# Nanobody variants against UPF0102 protein EW093_15355

The target was the UPF0102 protein EW093_15355 from Spirochaetaceae, or possibly one domain of it. Its site comprised an exposed strand and the helices and loops around it. All structures and binding effects described here were computed, not measured.

Target sequence: MGSYEKGYSGESCACEYLKKKNYDIIKRNFRCRYGEVDIIIYKDGELAFVEVKTWDTLDSFDLSYVINRKKQKRITNASAVFLRDYKGEYTSIRFDVLLLKSNKTVFEYYTNIYMENGLP

Starting nanobody (VHH): QVQLQESGGGLVQAGGSLRLSCTTSGLSYSSRAISWFRQAPGEEREFVGAIRLAVGRTDYADSVKGRFTISRDNAKNTFYLQMNSLKTEDTAVYYCAALNRFGDVGIEYTQYWGQGTQVTVSS

Here is the predicted structure of the unmutated complex.
């Protein structure tokens, strides 16, 4: 068994879910010196930078875990790097969180979960 | 469509108190939570606290527990952030946000943001 990175099989489940919602998958596992983004998707002029997390807690929906994004800087820095060389059309960007259960099913999907800090 | 407007920010001495208001329109049965965030200059936006609309449960960031309290006035469609024992570290622009379920799927949400109100805590 090779090493299992965060979201390897879960990321595939997330991608299948997003495709069923008619998102185009632009990039998976984008990484740079300044950060990383699990999935980059596109629909209707909007690019979304999606973090995929496994959420095993059934009964205690804790908004602080979903909304308190201590890694925002890494994701926004990575998005800026991605956009610098991106040639596709877009009019806006957003940042999303997609939660999986440990059984690799989508539990909840949160869009626009935090605002961009202005410039990249 | 949900709209939020913060008010009540200002200058306050450390140790003092301030109450912020978040006036809302367009909330519905699809609205799950009202949250407060803050962003200090040069920092990432951070979660402050939230109230779950169906059951009224509140949750707070560790840095503000015991000092900040969220409440609501249903008659005025307004949510409050009561901030007590303020510290200079609490200086930030404060935002309220609404987390709404959308579509027919039942597991998809989007967040609507207010425009923010400045809180400055002087020593």
């Amino acid at each position: 068994m090779g090493s299992y990175e965060k979201g390897y099989s879960g990321e595939s489940c997330a991608c299948e879910y997003l495709k069923k919602k008619n998102y185009d998958i632009i990039k998976r596992n984008f990484r740079c010196r300044y950060g990383e983004v699990d999935i980059i998707i596109y629909k209707d002029g909007e690019l979304a930078f999606v973090e995929v997390k496994t959420w095993d807690t059934l009964d205690s929906f804790d908004l602080s875990y979903v909304i308190n994004r201590k890694k925002q800087k890494r994701i926004t820095n990575a998005s800026a790097v991605f956009l610098r060389d991106y040639k596709g059309e877009y009019t806006s960007i957003r940042f999303d969180v997609l939660l999986l259960k440990s059984n690799k099913t989508v539990f909840e999907y949160y869009t626009n979960i935090y605002m961009e800090n202005g410039l990249p | 469509q949900v709209q939020l407007q913060e008010s009540g920010g200002g200058l306050v001495q450390a140790g003092g108190s301030l109450r912020l208001s978040c006036t809302t329109s367009g909330l519905s049965y699809s609205s799950r939570a009202i949250s407060w965030f803050r962003q200090a200059p040069g920092e990432e936006r951070e979660f402050v606290g939230a109230i779950r609309l169906a059951v009224g449960r509140t949750d707070y960031a560790d840095s503000v527990k015991g000092r900040f309290t969220i409440s609501r006035d249903n008659a005025k469609n307004t949510f409050y952030l009561q901030m007590n024992s303020l510290k200079t570290e609490d200086t930030a622009v404060y935002y309220c946000a609404a987390l709404n379920r959308f579509g027919d799927v039942g597991i998809e949400y989007t967040q609507y943001w207010g425009q923010g109100t400045q809180v400055t805590v002087s020593s």

Numbering is sequential along each chain and follows no antibody scheme. At the start, the binder's CDR3 paired with the target strand at Y109 and T111, CDR1 and CDR2 reached target F61, and the framework met target L63, I67 and M115. Each variant was made from the best design so far, called the parent.

Variant 1. R32G gave a large predicted loss. In CDR1, the arginine had rested against target F61 and formed a salt bridge with target E108. Glycine can do neither, which probably explains why the complex could no longer be modelled reliably.

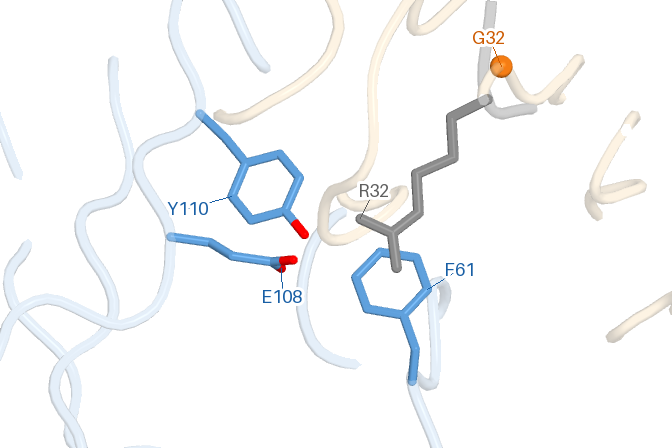
R32G laid onto the parent's pose near target F61, E108 and Y110, with the old side chain gray, the new one orange and target residues blue. These views use one predicted model apiece and draw its polar contacts as dashes; the text goes by what most predictions agree on, which may be fewer bonds.

Variant 2. S30G was predicted to boost binding, and became the parent. Neither residue at this CDR1 position had a lasting contact with the target. Elsewhere, binder Q111 lost its hydrogen bond to the target I113 backbone and binder W113 left target Y114. The contacts did not explain the gain.

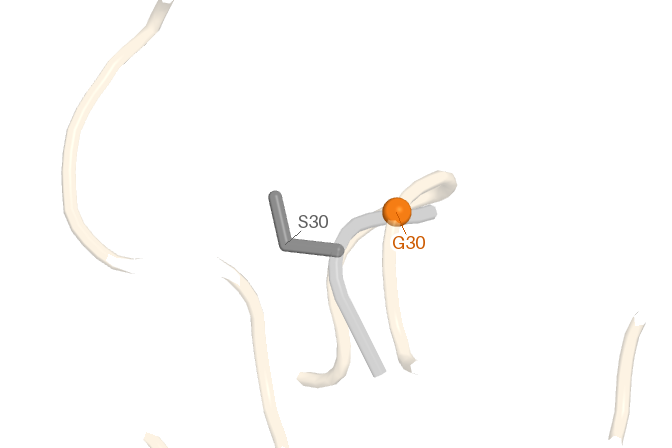
S30G, with no target residue close enough to be drawn.

Variant 3. With R57N+L99G, predicted binding was much weaker. R57 in CDR2 had no regular partner on the target, while L99 in CDR3 had lain against target Y110. No dependable binding arrangement emerged. Losing the leucine's nonpolar bulk was a plausible cause, but the changes were not tested separately.

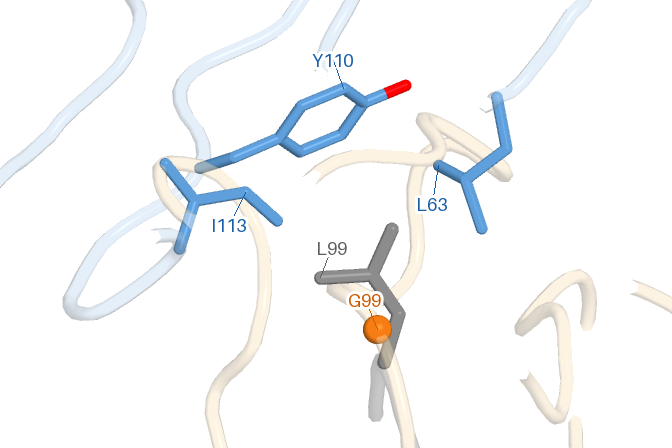
L99G laid onto the parent's pose near target L63, Y110 and I113.

Variant 4. Y109K was predicted to diminish binding sharply. This CDR3 tyrosine had lain against target E108 and Y110 while its backbone hydrogen-bonded to target Y109 and T111. With lysine the placement of the binder became uncertain, suggesting that a flexible, charged chain was a poor substitute for the ring.

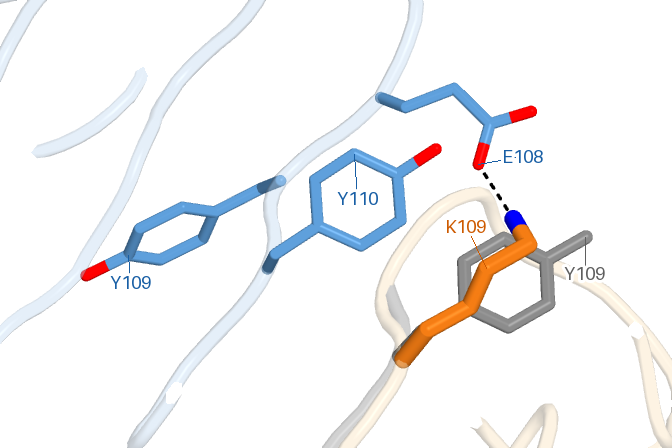
Y109K beside target E108, Y109 and Y110.

Variant 5. I34V+Q111F produced a predicted gain and was carried forward. Position 34 in CDR1 had no steady hold on the target either way. In CDR3, the glutamine had rested against target I113; phenylalanine also reached target L63, I67, Y110 and N112, keeping the backbone bonds to T111 and N112. Binder R32 gained a hydrogen bond to target Y110. Filling a largely hydrophobic pocket was the likely benefit, although I34V may have contributed.

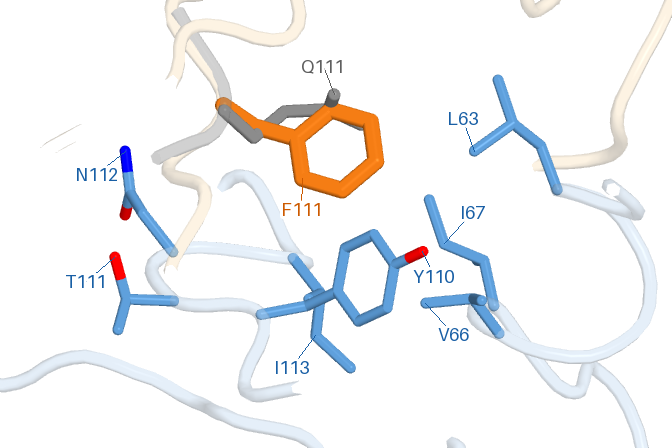
Q111F among target L63, V66, I67, Y110, T111, N112 and I113.

Variant 6. E108K+T110S led to a large predicted loss, with no trustworthy model of the complex. In CDR3, E108 had formed a salt bridge with target K21 and a hydrogen bond with target Y17, and T110 had hydrogen-bonded to target T111. Placing a positive charge beside K21 seemed more disruptive than the change to serine, which keeps a hydroxyl, but neither was isolated.

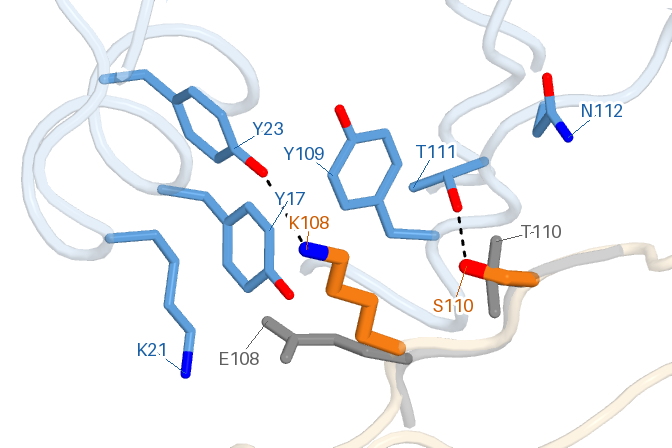
E108K+T110S near target Y17, K21, Y23, Y109, T111 and N112.

Variant 7. V105S made predicted binding stronger, and the variant became the parent. The CDR3 valine had only grazed target K21, whereas serine hydrogen-bonded to it. A small polar residue probably suited this charged neighbor better, even though binder R45 lost its contacts with target I113 and Y114.

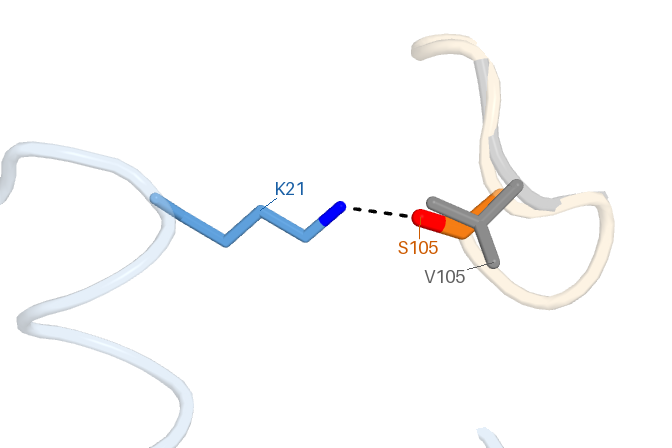
V105S beside target K21.

Variant 8. F111E was predicted to diminish binding greatly, and the binder's position could not be established. The phenylalanine had sat among target L63, I67, Y110 and I113. Burying a carboxylate there would mean stripping away its water with no countercharge in return, a likely reason for the loss.

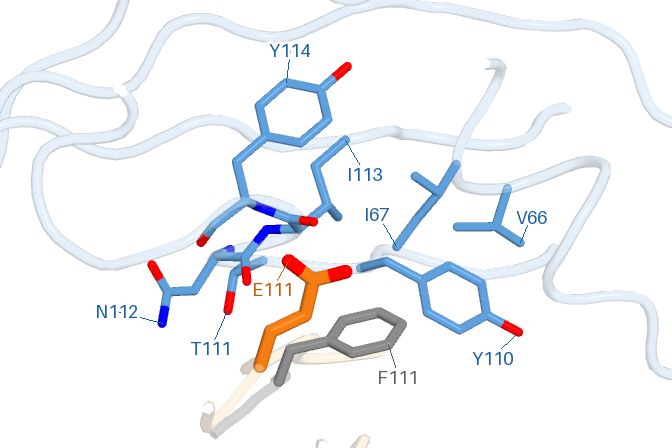
F111E laid onto the parent's pose near target V66, I67, Y110, T111, N112, I113 and Y114.

Variant 9. For D104E+Y109H, both in CDR3, predicted binding was weaker. D104 had brushed target K21, and the glutamate found no stable partner. Histidine kept the strand pairing and the contact with target Y110, and hydrogen-bonded to target E108 where tyrosine had lain against it. Binder R32 and S105 lost their hydrogen bonds to target Y110 and K21. The smaller ring may have fitted less well, though either change could have been responsible.

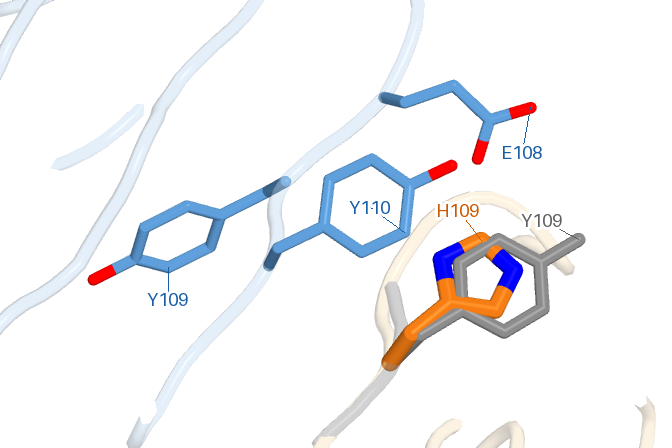
Y109H beside target E108, Y109 and Y110.

Variant 10. R52N brought a predicted loss. The CDR2 arginine had leaned on target F61, which the shorter asparagine did not reach. Binder A33 and L99 also lost touch with that ring, so the arginine may have helped hold the surrounding loops against it.

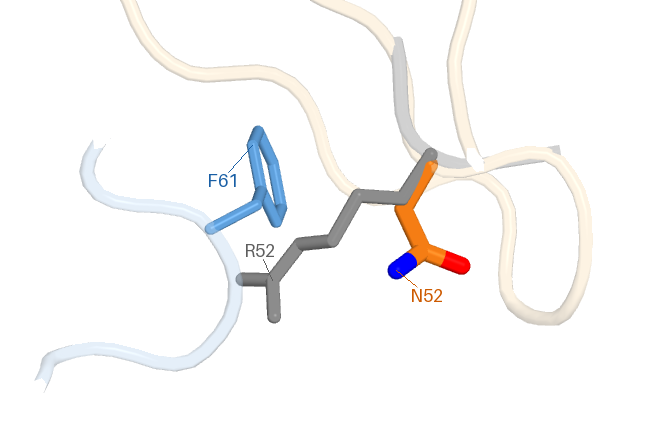
R52N near target F61.

Variant 11. F102Y+F111Y made predicted binding far weaker. Each change added a hydroxyl to a CDR3 ring. Position 102 lost its contact with target T111. Position 111 kept its backbone bonds and stayed against target N112 and I113, but lost L63, I67 and Y110. Both rings may have been displaced by their new polar tips, and this variant alone could not divide the cost.

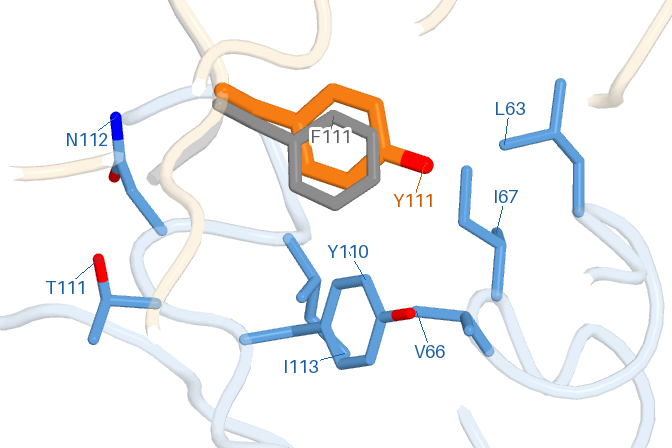
F111Y among target L63, V66, I67, Y110, T111, N112 and I113.

Variant 12. G106S+F111Q was predicted to diminish binding. Position 106 in CDR3 made no consistent contact before or after. The restored glutamine kept the backbone bonds but lay only against target I113, and a new salt bridge from binder R52 to target D59 did not compensate. Since V34 was still present, this supported a role for phenylalanine in the gain of variant 5, although G106S clouded the comparison.

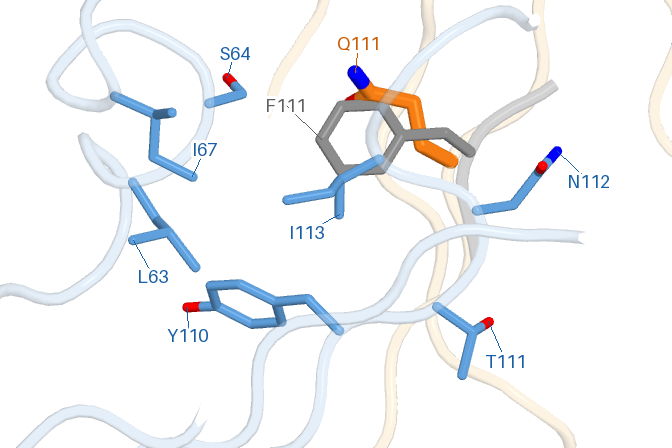
F111Q among target L63, S64, I67, Y110, T111, N112 and I113.

Variant 13. L99I left predicted binding about the same, and the parent was kept. Leucine had touched target F61 and Y110; isoleucine retained Y110 and exchanged F61 for L63. Either hydrophobic shape apparently served. The hydrogen bond from binder S105 to target K21 also disappeared, a reason not to give that bond too much weight.

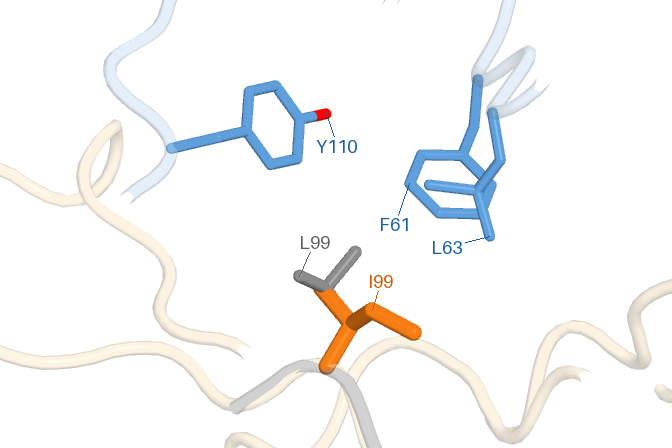
L99I beside target F61, L63 and Y110.

Variant 14. R32I+F111Y resulted in a predicted loss. Isoleucine kept none of the arginine's contacts with target F61, E108 and Y110. The tyrosine held target I67 and I113 but lost L63 and Y110. Both positions gave up interactions, so the loss could not be assigned to one.

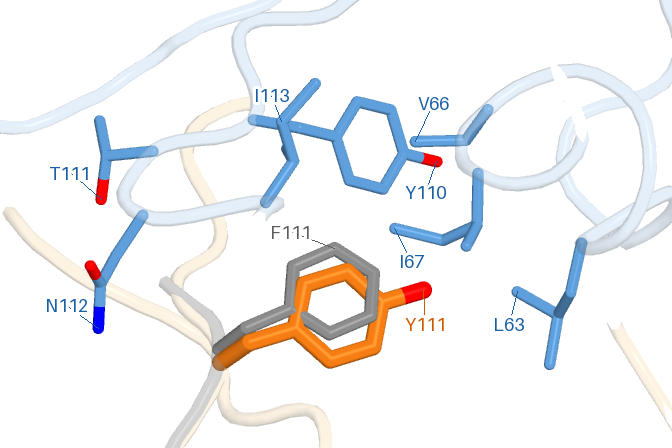
F111Y with target L63, V66, I67, Y110, T111, N112 and I113 around it.

Variant 15. With F111Y alone, predicted binding was weaker. The backbone bonds survived, but the ring no longer met target L63, I67 or Y110, suggesting that the pocket accommodated a hydroxyl poorly. The larger loss in variant 11 therefore pointed to an added cost from F102Y.

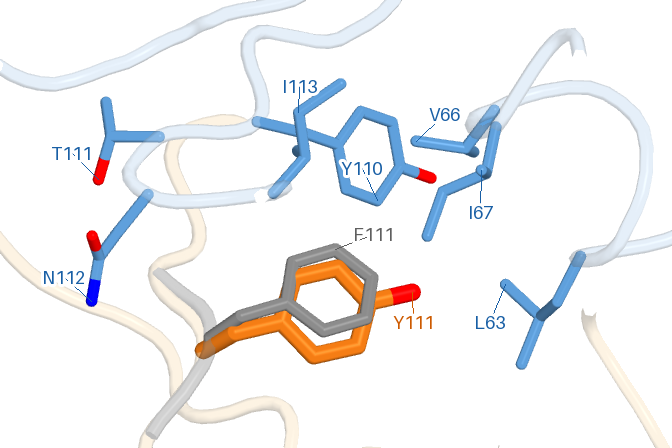
F111Y and the neighboring target residues L63, V66, I67, Y110, T111, N112 and I113.

Variant 16. Y109R gave a large predicted loss. Arginine kept the strand pairing and the contact with target Y110, and even formed a salt bridge with target E108. However, binder R32 lost its hydrogen bond to target Y110, and binder F102 left target T111. Taken with the lysine and histidine variants, this suggested that tyrosine's broad, neutral ring was worth more than a polar link to target E108.

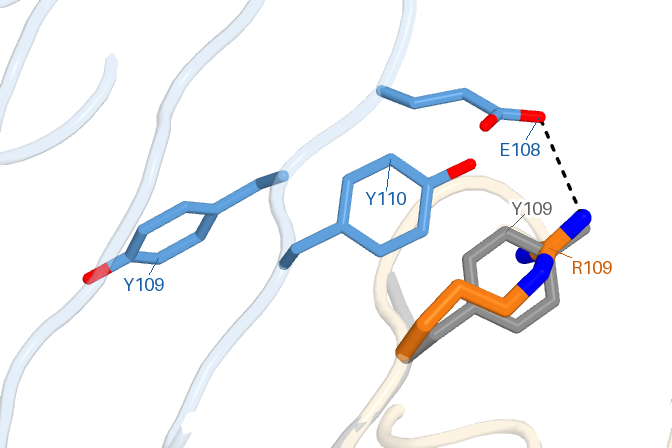
Y109R beside target E108, Y109 and Y110.

Variant 17. R52Q+F102L was predicted to diminish binding. Glutamine still reached target F61, although binder A33 no longer did, and leucine only skimmed target T111, where the phenylalanine had rested. Either smaller side chain could have accounted for the loss.

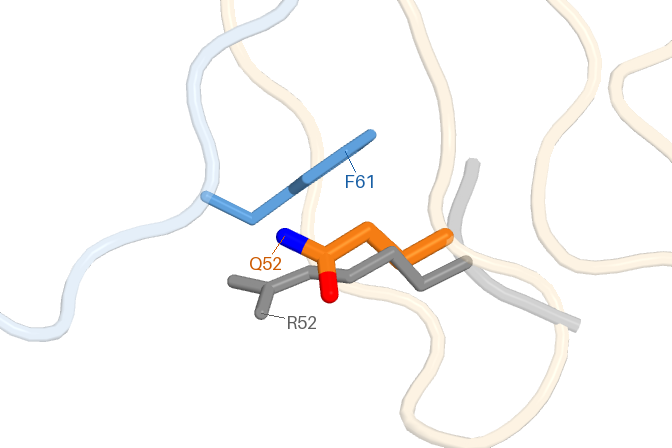
R52Q near target F61.

Variant 18. R32N made predicted binding weaker. Asparagine made only glancing contact with target F61 and lost both the salt bridge to target E108 and the hydrogen bond to target Y110. As with glycine and isoleucine, the likely shortfall was a lack of arginine's reach and charge.

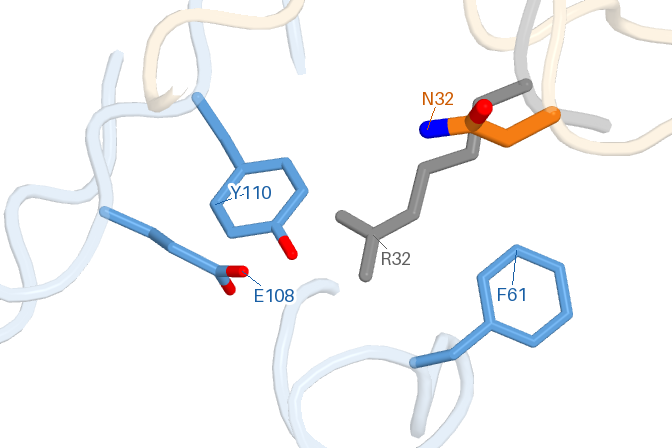
R32N near target F61, E108 and Y110.

The best design overall was variant 7, carrying S30G+I34V+V105S+Q111F. It showed a large predicted gain over the start, and its interface was modelled with confidence.

Final sequence: QVQLQESGGGLVQAGGSLRLSCTTSGLSYGSRAVSWFRQAPGEEREFVGAIRLAVGRTDYADSVKGRFTISRDNAKNTFYLQMNSLKTEDTAVYYCAALNRFGDSGIEYTFYWGQGTQVTVSS

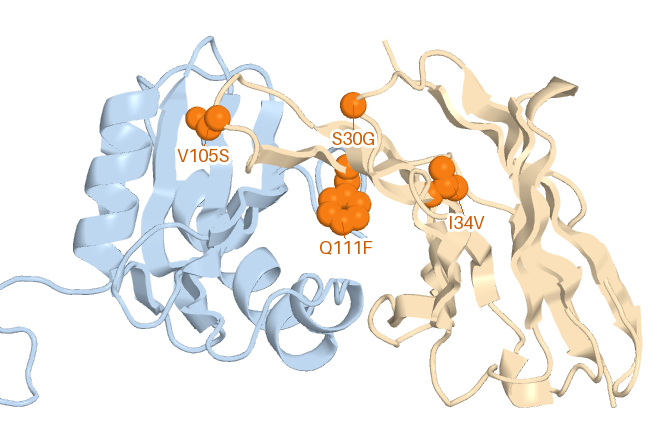
The final complex, with the target pale blue, the binder pale orange and side chains that differ from the start shown as orange spheres.

The predictions favored a binder whose CDR3 paired with the target strand through the backbones of residues 107, 109 and 111. Along that strand, they favored tyrosine at binder position 109, against target E108 and Y110, and phenylalanine at binder position 111, in the pocket formed by target L63, I67, Y110 and I113. Around target F61, arginine was preferred at binder positions 32 and 52, with R32 also pairing with target E108. Leucine or isoleucine served at binder position 99.

Near target K21, the predictions favored serine over valine at binder position 105. Binder E108 and F102 also appeared worth keeping, though each was changed only in combination. Glycine was favored at binder position 30 for reasons the contacts did not reveal. Framework residues F37, R45, F47, Y95 and W113 covered target L63, I67 and M115 but were never varied.

The predictions argued against a charge or hydroxyl at binder position 111, a positive side chain at 109, and shorter replacements for the arginines at 32 and 52. In these models, a new salt bridge did not make up for a lost aromatic ring.